# Single edits to a minibinder against a DNA breaking-rejoining protein

A methionine projecting from a helix marked the binding site on the target, a DNA breaking-rejoining protein from Pseudomonadota. The starting design, a 63-residue minibinder, gathered side chains around it and laid a polar loop across neighbouring tyrosines and arginines. All structures and binding outcomes here were computed, and none came from an assay.

Target sequence: MNKLISSILLAASLVSSPVFAQQSDSRQEVVQFQKGSTHASLKGQIKGYESVDYQVRARAGQSMTVDFKPSKSSAYINVLPPESEEALFVGSMSGNHYEGALPTDGVYRVRVYLMRNAARRNEVAKYSLSISVNSGQ

Starting binder: MKFKVYVPENRPREIPASEKNVKLFLKLYKAGKLIEVPSEDPKYVVYQNKDHDDQQFAVKEIQ

Folding the sequences together gives this model.
């Protein structure tokens, strides 16, 4: 179960290359909603300086809800709008629940990471993450 | 003298603070709830919330 979160990049990399696409600790995963659903639920794991950006396509005026349940108190989420590093939500400041109106069309990133002291100690966090995108009302 | 506020993540990756988080920084600063902590990057002065070790703000002088 946890192996697939890390391996979205591996699935894109093919099965038998002796030179894998090596990358930094940062990974990208596209969130896909099942037909007829606006809710996605997933589990993952990060260690040390790893981070995962969960990519969610949405439109201006929709709202997004994110619930994050980490095994470590120093694991957080940030929500970043399209094409900007200025976060809409910083979990270390605001906790593990985000709900907000989305200001622009595009790909939002829900970033999971460990804060620096925990990352430096090479700590491991397992988590569950629920993401919903709803029509703006 | 002007400053820009950033929010540290887990590496020397500082993201620009939103208006909301700049206001939070100023509120905590005025309340005396911030301490200065060592910065890994000399461009920044890093503040930490005394009551929440993971609430940090990196402040960089501009111009």
């Amino acid at each position: 179960m946890n192996k697939l979160i890390s391996s979205i990049l591996l699935a894109a990399s093919l099965v038998s290359s002796p030179v894998f696409a090596q990358q930094s600790d940062s990974r990208q995963e596209v969130v896909q909603f099942q037909k007829g659903s606006t809710h996605a639920s997933l589990k993952g794991q990060i260690k040390g300086y790893e981070s995962v950006d969960y990519q969610v396509r949405a439109r201006a005026g929709q709202s997004m809800t994110v619930d994050f349940k980490p095994s470590k108190s120093s694991a957080y989420i940030n929500v970043l709008p399209p094409e900007s590093e200025e976060a809409l939500f910083v979990g270390s400041m605001s906790g593990n629940h985000y709900e907000g109106a989305l200001p622009t069309d595009g790909v939002y990133r829900v970033r999971v990471y460990l804060m620096r002291n925990a990352a430096r100690r090479n700590e491991v966090a397992k988590y569950s993450l629920s993401i919903s995108v709803n029509s703006g009302q | 003298m002007k400053f820009k506020v950033y929010v540290p993540e887990n590496r020397p990756r500082e993201i620009p603070a939103s208006e909301k988080n700049v206001k939070l920084f100023l509120k905590l600063y005025k309340a005396g709830k911030l301490i200065e902590v060592p910065s890994e990057d000399p461009k920044y002065v890093v503040y930490q919330n005394k009551d929440h070790d993971d609430q940090q703000f990196a402040v960089k002088e501009i111009q």

That methionine, target M93, lay against binder V7, N21, L24, Q55 and F57, while the binder loop from E9 to R13 met target Y49, N78, R111, Y113 and R116. Each variant was made from the incumbent, the best design at that point, and compared with it.

## F57→S

For F57→S, the predicted binding verdict was unfavorable. In binder strand 5, the phenylalanine had rested against target M93, whereas the serine variant could not be placed reliably on the target. Aromatic rings pair well with methionine's polarizable sulfur, and a small hydroxyl side chain probably could not replace that surface. The starting design remained the incumbent.

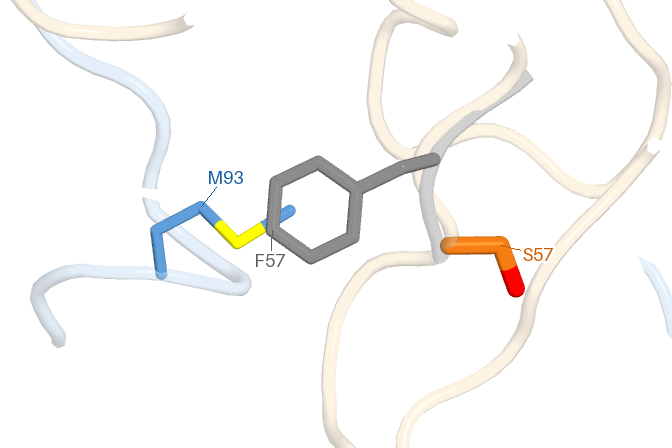
F57→S overlaid on the earlier pose near target M93, with the old side chain gray, the new one orange and target residues blue. The close-ups each come from a single predicted structure, whose polar contacts are dashed; only those that persist from model to model count as bonds in the text.

## I15→Y

The I15→Y variant looked like a step backward in predicted binding. The isoleucine, in strand 2, had only grazed target N78, E85, A87 and R111. With tyrosine, no trustworthy arrangement of the complex emerged. The larger ring may have crowded this shallow contact, and I15 was retained.

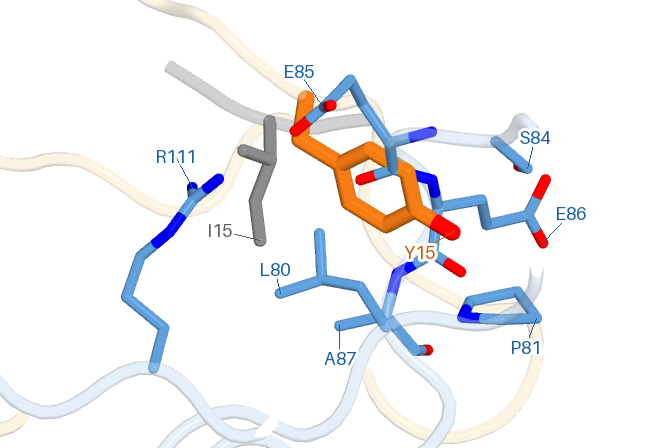
I15→Y overlaid on the earlier pose, with target residues including L80, E85, A87 and R111.

## V7→I

The edit V7→I brought a large improvement in predicted binding. Both valine and isoleucine at this strand 1 position leaned on target M93, so the contacts alone did not explain the size of the gain. Isoleucine keeps the β-branching that suits a strand and adds one carbon, which plausibly filled the space beside the methionine more snugly. This variant became the incumbent.

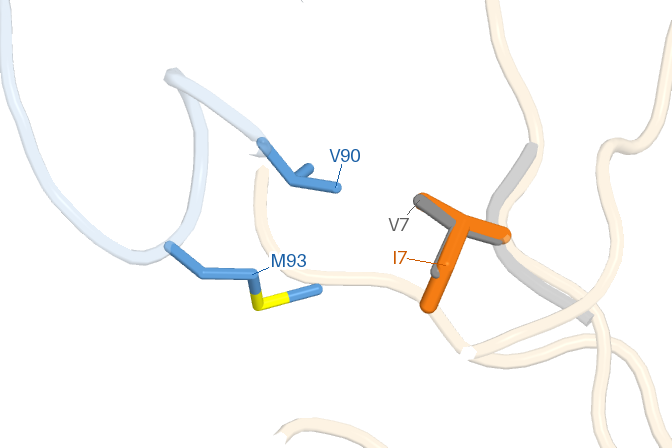
V7→I beside target V90 and M93.

## E9→D

The computed verdict on E9→D was strongly unfavorable. From the binder loop, glutamate had hydrogen-bonded to target N78 and formed a salt bridge with target R111. Aspartate lost both, keeping the contact with target Y113 and the backbone hydrogen bond to target R116. Nearby contacts also shifted, with binder R13 slipping off target R111. Since the charge was unchanged, the shorter reach was the likely problem. E9 stayed.

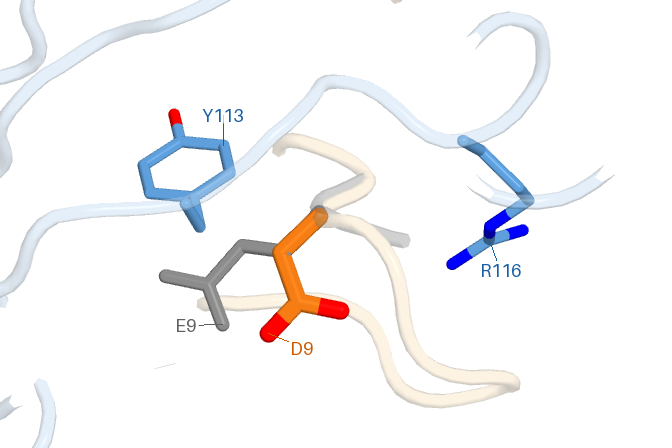
E9→D with target Y113 and R116, the old binder overlaid on the new pose.

## E9→F

In the prediction, E9→F looked like a long step backward and was set aside. The variant had no dependable binding geometry, so its contacts could not be read. A phenyl ring can supply neither the hydrogen bond to target N78 nor the charge opposite target R111, which probably left those polar groups without a partner.

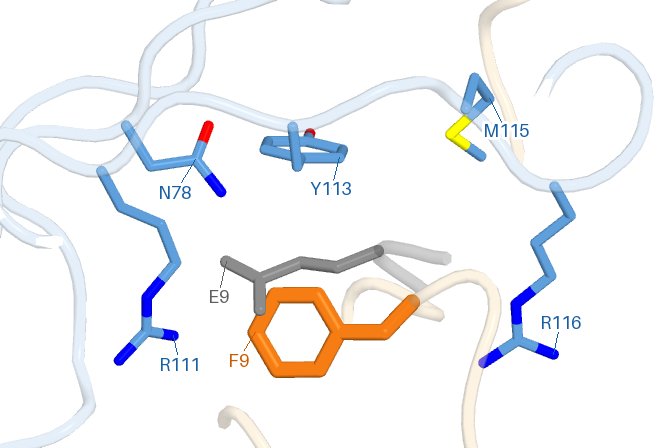
E9→F overlaid on the earlier pose among target N78, R111, Y113, M115 and R116.

## E9→Q

With E9→Q, the modelled outcome was a decline. Glutamine hydrogen-bonded to target N78 and Y113 and kept the backbone bond to target R116, but the salt bridge to target R111 was gone. Binder R13 and E14 also lost their bonds to R116. The penalty was milder than for aspartate or phenylalanine, suggesting that a polar group at the same reach did part of glutamate's job and that charge added the rest. The incumbent held.

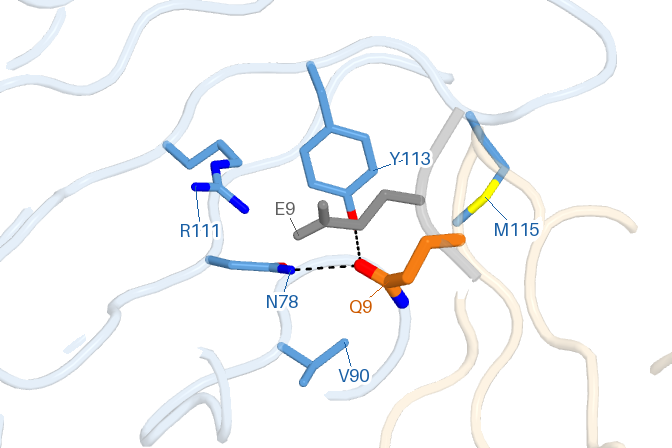
E9→Q with target N78, V90, R111, Y113 and M115.

## N21→W

For N21→W, the predicted verdict was heavily unfavorable. In the incumbent, this helix 1 asparagine only brushed target V90 and M93. The tryptophan variant found no convincing placement. Although those neighbours were hydrophobic, there may have been too little room for an indole ring, and N21 was kept.

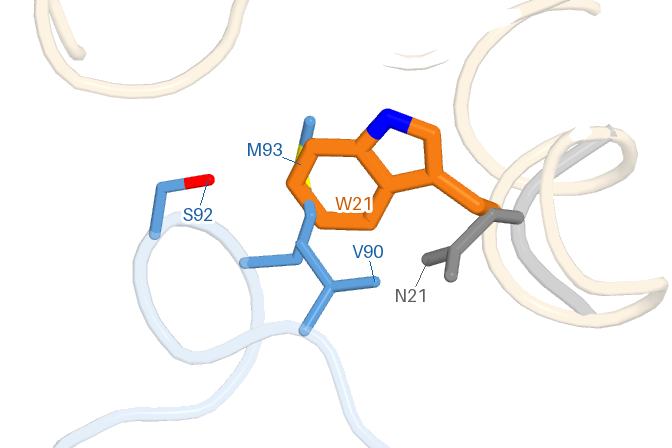
N21→W overlaid on the earlier pose near target V90, S92 and M93.

## R11→H

The R11→H variant looked like a major setback for computed binding and was dropped. The loop arginine had lain against target Y49, with its backbone hydrogen-bonded to target R116. Histidine left the binding mode uncertain. A ring close to the backbone may have disturbed the loop's shape, but there were no reliable new contacts to test that idea.

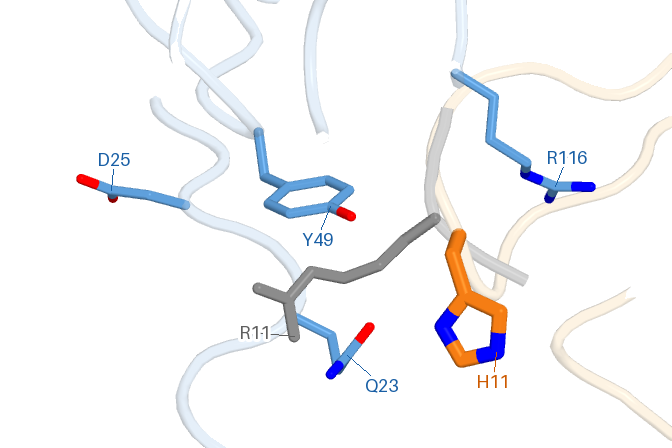
R11→H with target Q23, D25, Y49 and R116.

## Q55→E

The edit Q55→E produced a steep decline in predicted binding. In strand 5, glutamine had hydrogen-bonded to the backbone of target S92 while resting on target M93. The glutamate variant could not be positioned with confidence. Glutamate has nearly the same shape but lacks the amide's hydrogen-bond donor, so it probably lost that bond and put a charge beside the methionine. Q55 stayed.

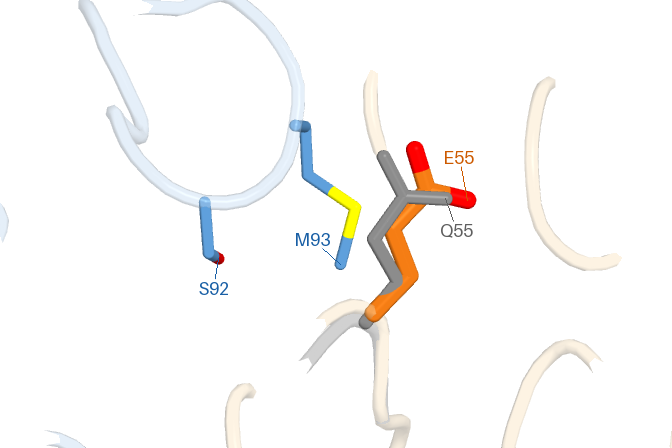
Q55→E overlaid on the earlier pose beside target S92 and M93.

## E14→Y

The computed verdict on E14→Y was favorable. The strand 2 glutamate had formed a salt bridge with target R116, which the tyrosine only skimmed. Binder E40 picked up a salt bridge to R116, while binder R13 lost its backbone bond to it. That exchange of acidic partners may have offset the lost charge, though the contacts did not fully account for a net gain. The new incumbent carried V7→I + E14→Y.

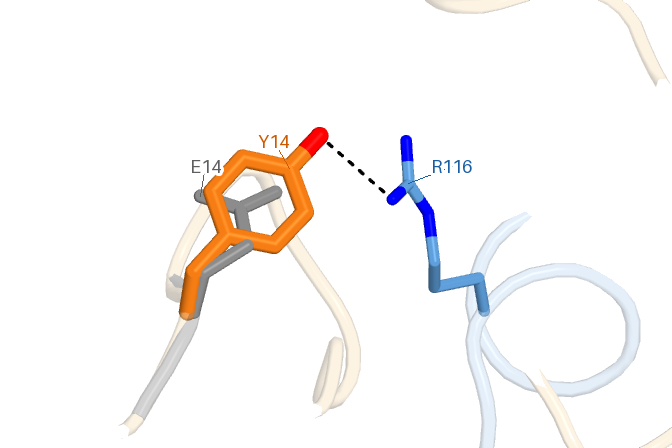
E14→Y beside target R116, the old binder overlaid on the new pose.

## N21→I

As modelled, N21→I looked like a step backward. Isoleucine settled against target V90, which asparagine had scarcely reached, but binder I7 lost its contacts with target V90 and M93, and binder I15 came away from target E85. Together with the tryptophan result, this suggested that hydrophobic bulk at position 21 interfered with more useful packing nearby. The edit was not kept.

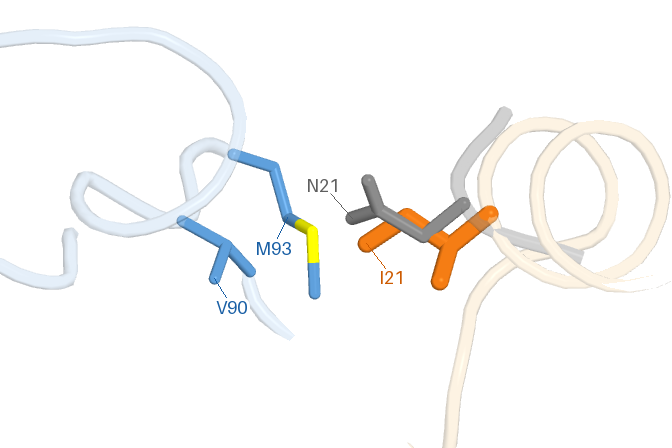
N21→I beside target V90 and M93.

## F3→D

With F3→D, predicted binding fell sharply. Neither residue at this strand 1 position made lasting contact with the target. The interface changed only modestly: binder Q56 left target M115, and binder N10 met target R116. Those shifts hardly explained the loss. Phenylalanine may have supported the binder's own fold, a role that aspartate, charged and a poor strand former, would fill badly. F3 was retained.

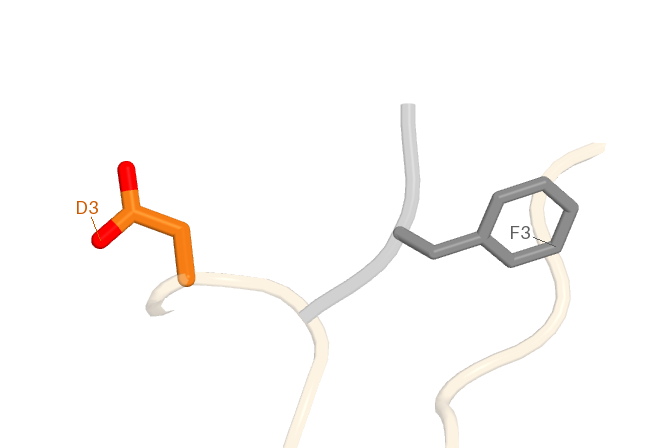
F3→D, the old binder overlaid on the new pose, with no target residue close enough to draw.

## E40→I

For E40→I, the modelled verdict was unfavorable. This loop glutamate had formed salt bridges with target R116 and R120, whereas isoleucine made only glancing contact with R116. Binder I15 also parted from target E85. Removing the acid from a positively charged patch was the likeliest cost, and the incumbent stood.

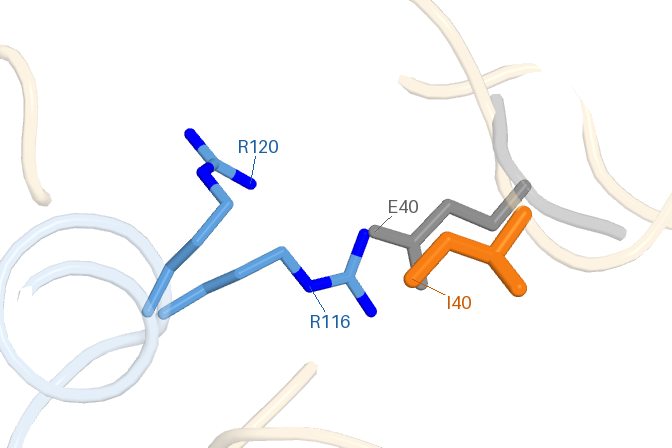
E40→I with target R116 and R120.

## Y29→A

The Y29→A variant looked like a setback in predicted binding. Neither tyrosine nor alanine at this helix 1 position engaged the target consistently. Elsewhere, binder I15 moved from target E85 to A87, and binder N10 gained contact with target R116. The effect was presumably indirect, perhaps through looser packing within the binder once the ring was removed. Y29 stayed.

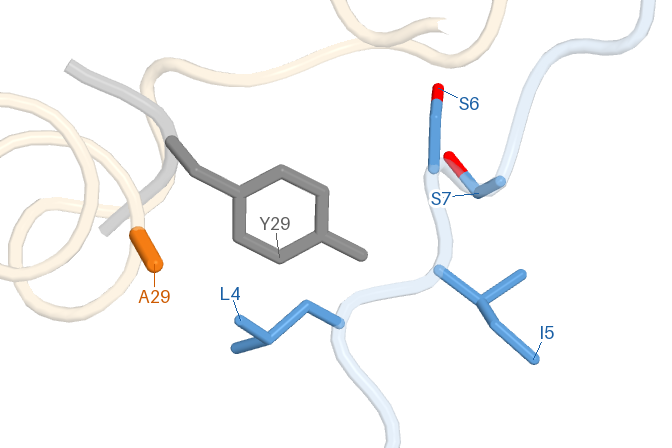
Y29→A with target L4, I5, S6 and S7.

## I7→Y

The edit I7→Y led to a large decline in computed binding. Tyrosine still touched target V90 and M93, as isoleucine had in the incumbent. However, binder L24 lost target M93, and binder I15 and P16 lost target E85 and E86, respectively. New contacts with target A87 and R116 evidently did not compensate. Position 7 appeared to have a size optimum, with valine too small and tyrosine large enough to displace its neighbours. I7 was kept.

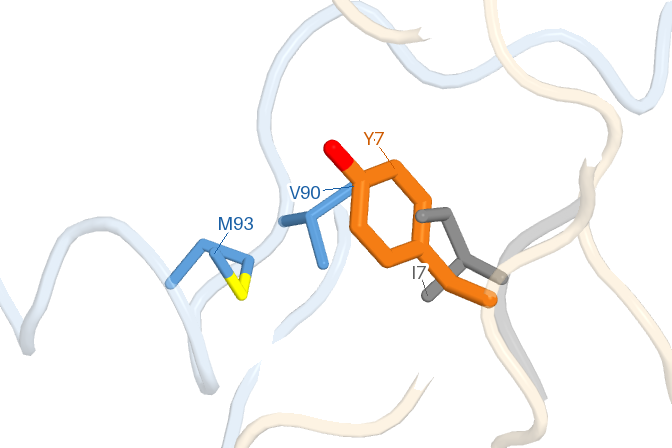
I7→Y beside target V90 and M93.

## R13→I

The predicted verdict on R13→I was strongly unfavorable. The loop arginine had lain against target R111 despite their like charges, while isoleucine had no persistent target partner. The binder shifted, gaining some contacts but losing others, including its L24 contact with target M93 and its Q55 hydrogen bond to target S92. Arginines can stack through their flat guanidinium groups, and such a pairing may have helped orient the binder. The incumbent was unchanged.

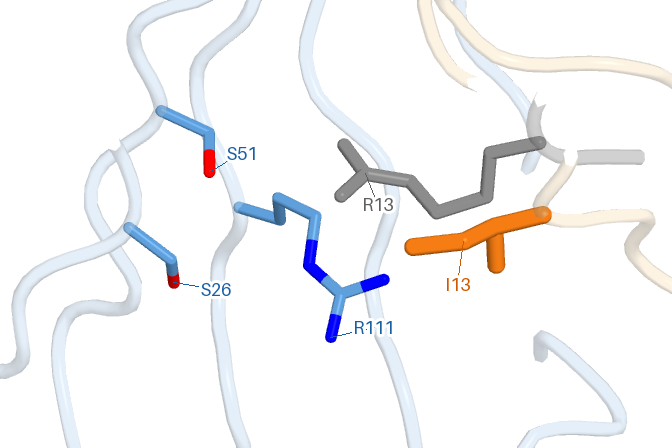
R13→I with target S26, S51 and R111.

## R11→G

In the prediction, R11→G looked like an improvement. In the incumbent, the arginine had formed a salt bridge with target D25, hydrogen-bonded to target S26 and rested on target Y49. Glycine gave these up and made a backbone hydrogen bond to target R116. Binder P8 and Y14 closed against R116 too, although binder E40 lost its bridge to it, and binder I7 and N10 no longer lay against target V90 and Y49.

Glycine allows backbone angles that other residues resist, so it may have let the loop settle around R116. That reading also fitted the poor result for histidine, which removed the arginine without adding such freedom. The edit was carried forward.

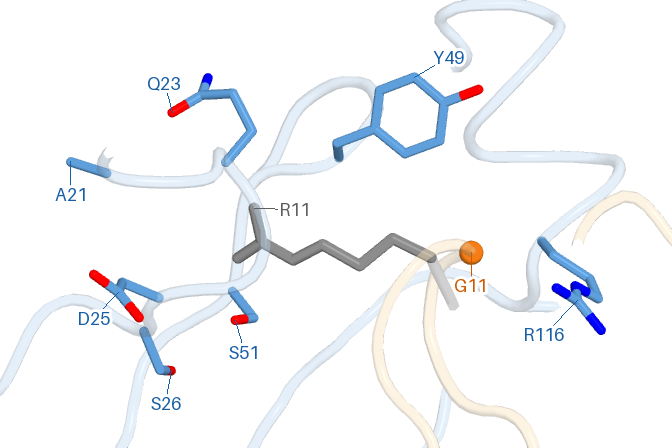
R11→G with target residues including D25, S26, Y49 and R116.

## V7→I + R11→G + E14→Y

The best design overall combined V7→I + R11→G + E14→Y. Its predicted binding was far better than that of the start, and its interface was modelled with confidence.

Final binder: MKFKVYIPENGPRYIPASEKNVKLFLKLYKAGKLIEVPSEDPKYVVYQNKDHDDQQFAVKEIQ

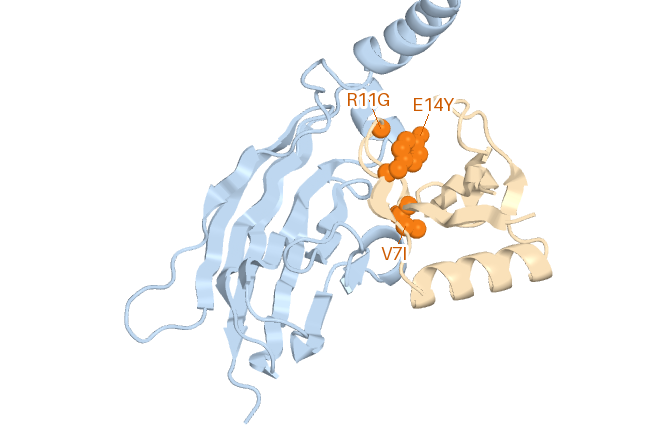
The whole final complex, with the target pale blue, the binder pale orange and the edits V7→I + R11→G + E14→Y as orange spheres.

Around target M93, the predictions favored a closely fitted, mostly hydrophobic surface, built from binder I7, L24, Q55 and F57. Position 7 did best with a medium-sized branched side chain, position 57 with an aromatic ring, and position 55 with a neutral amide able to bond to the backbone of target S92.

On the polar side, they favored glutamate at binder position 9, with the reach and charge to engage target N78 and R111, and arginine at position 13. Target R116 was best accommodated by the binder's loop backbone, with glycine at 11, flanked by P8 and Y14, while an acid at binder position 40 paired with target R120. Binder N10, D54 and Q56 extended the interface over target Y49, Y76 and M115, but their preferences went untested.

The predictions argued against added bulk at binder positions 15 and 21, tyrosine at 7, histidine at 11, an acid at 55, and a shorter or uncharged side chain at 9. They also favored keeping binder F3 and Y29, aromatic residues outside the interface that probably supported the fold presenting it.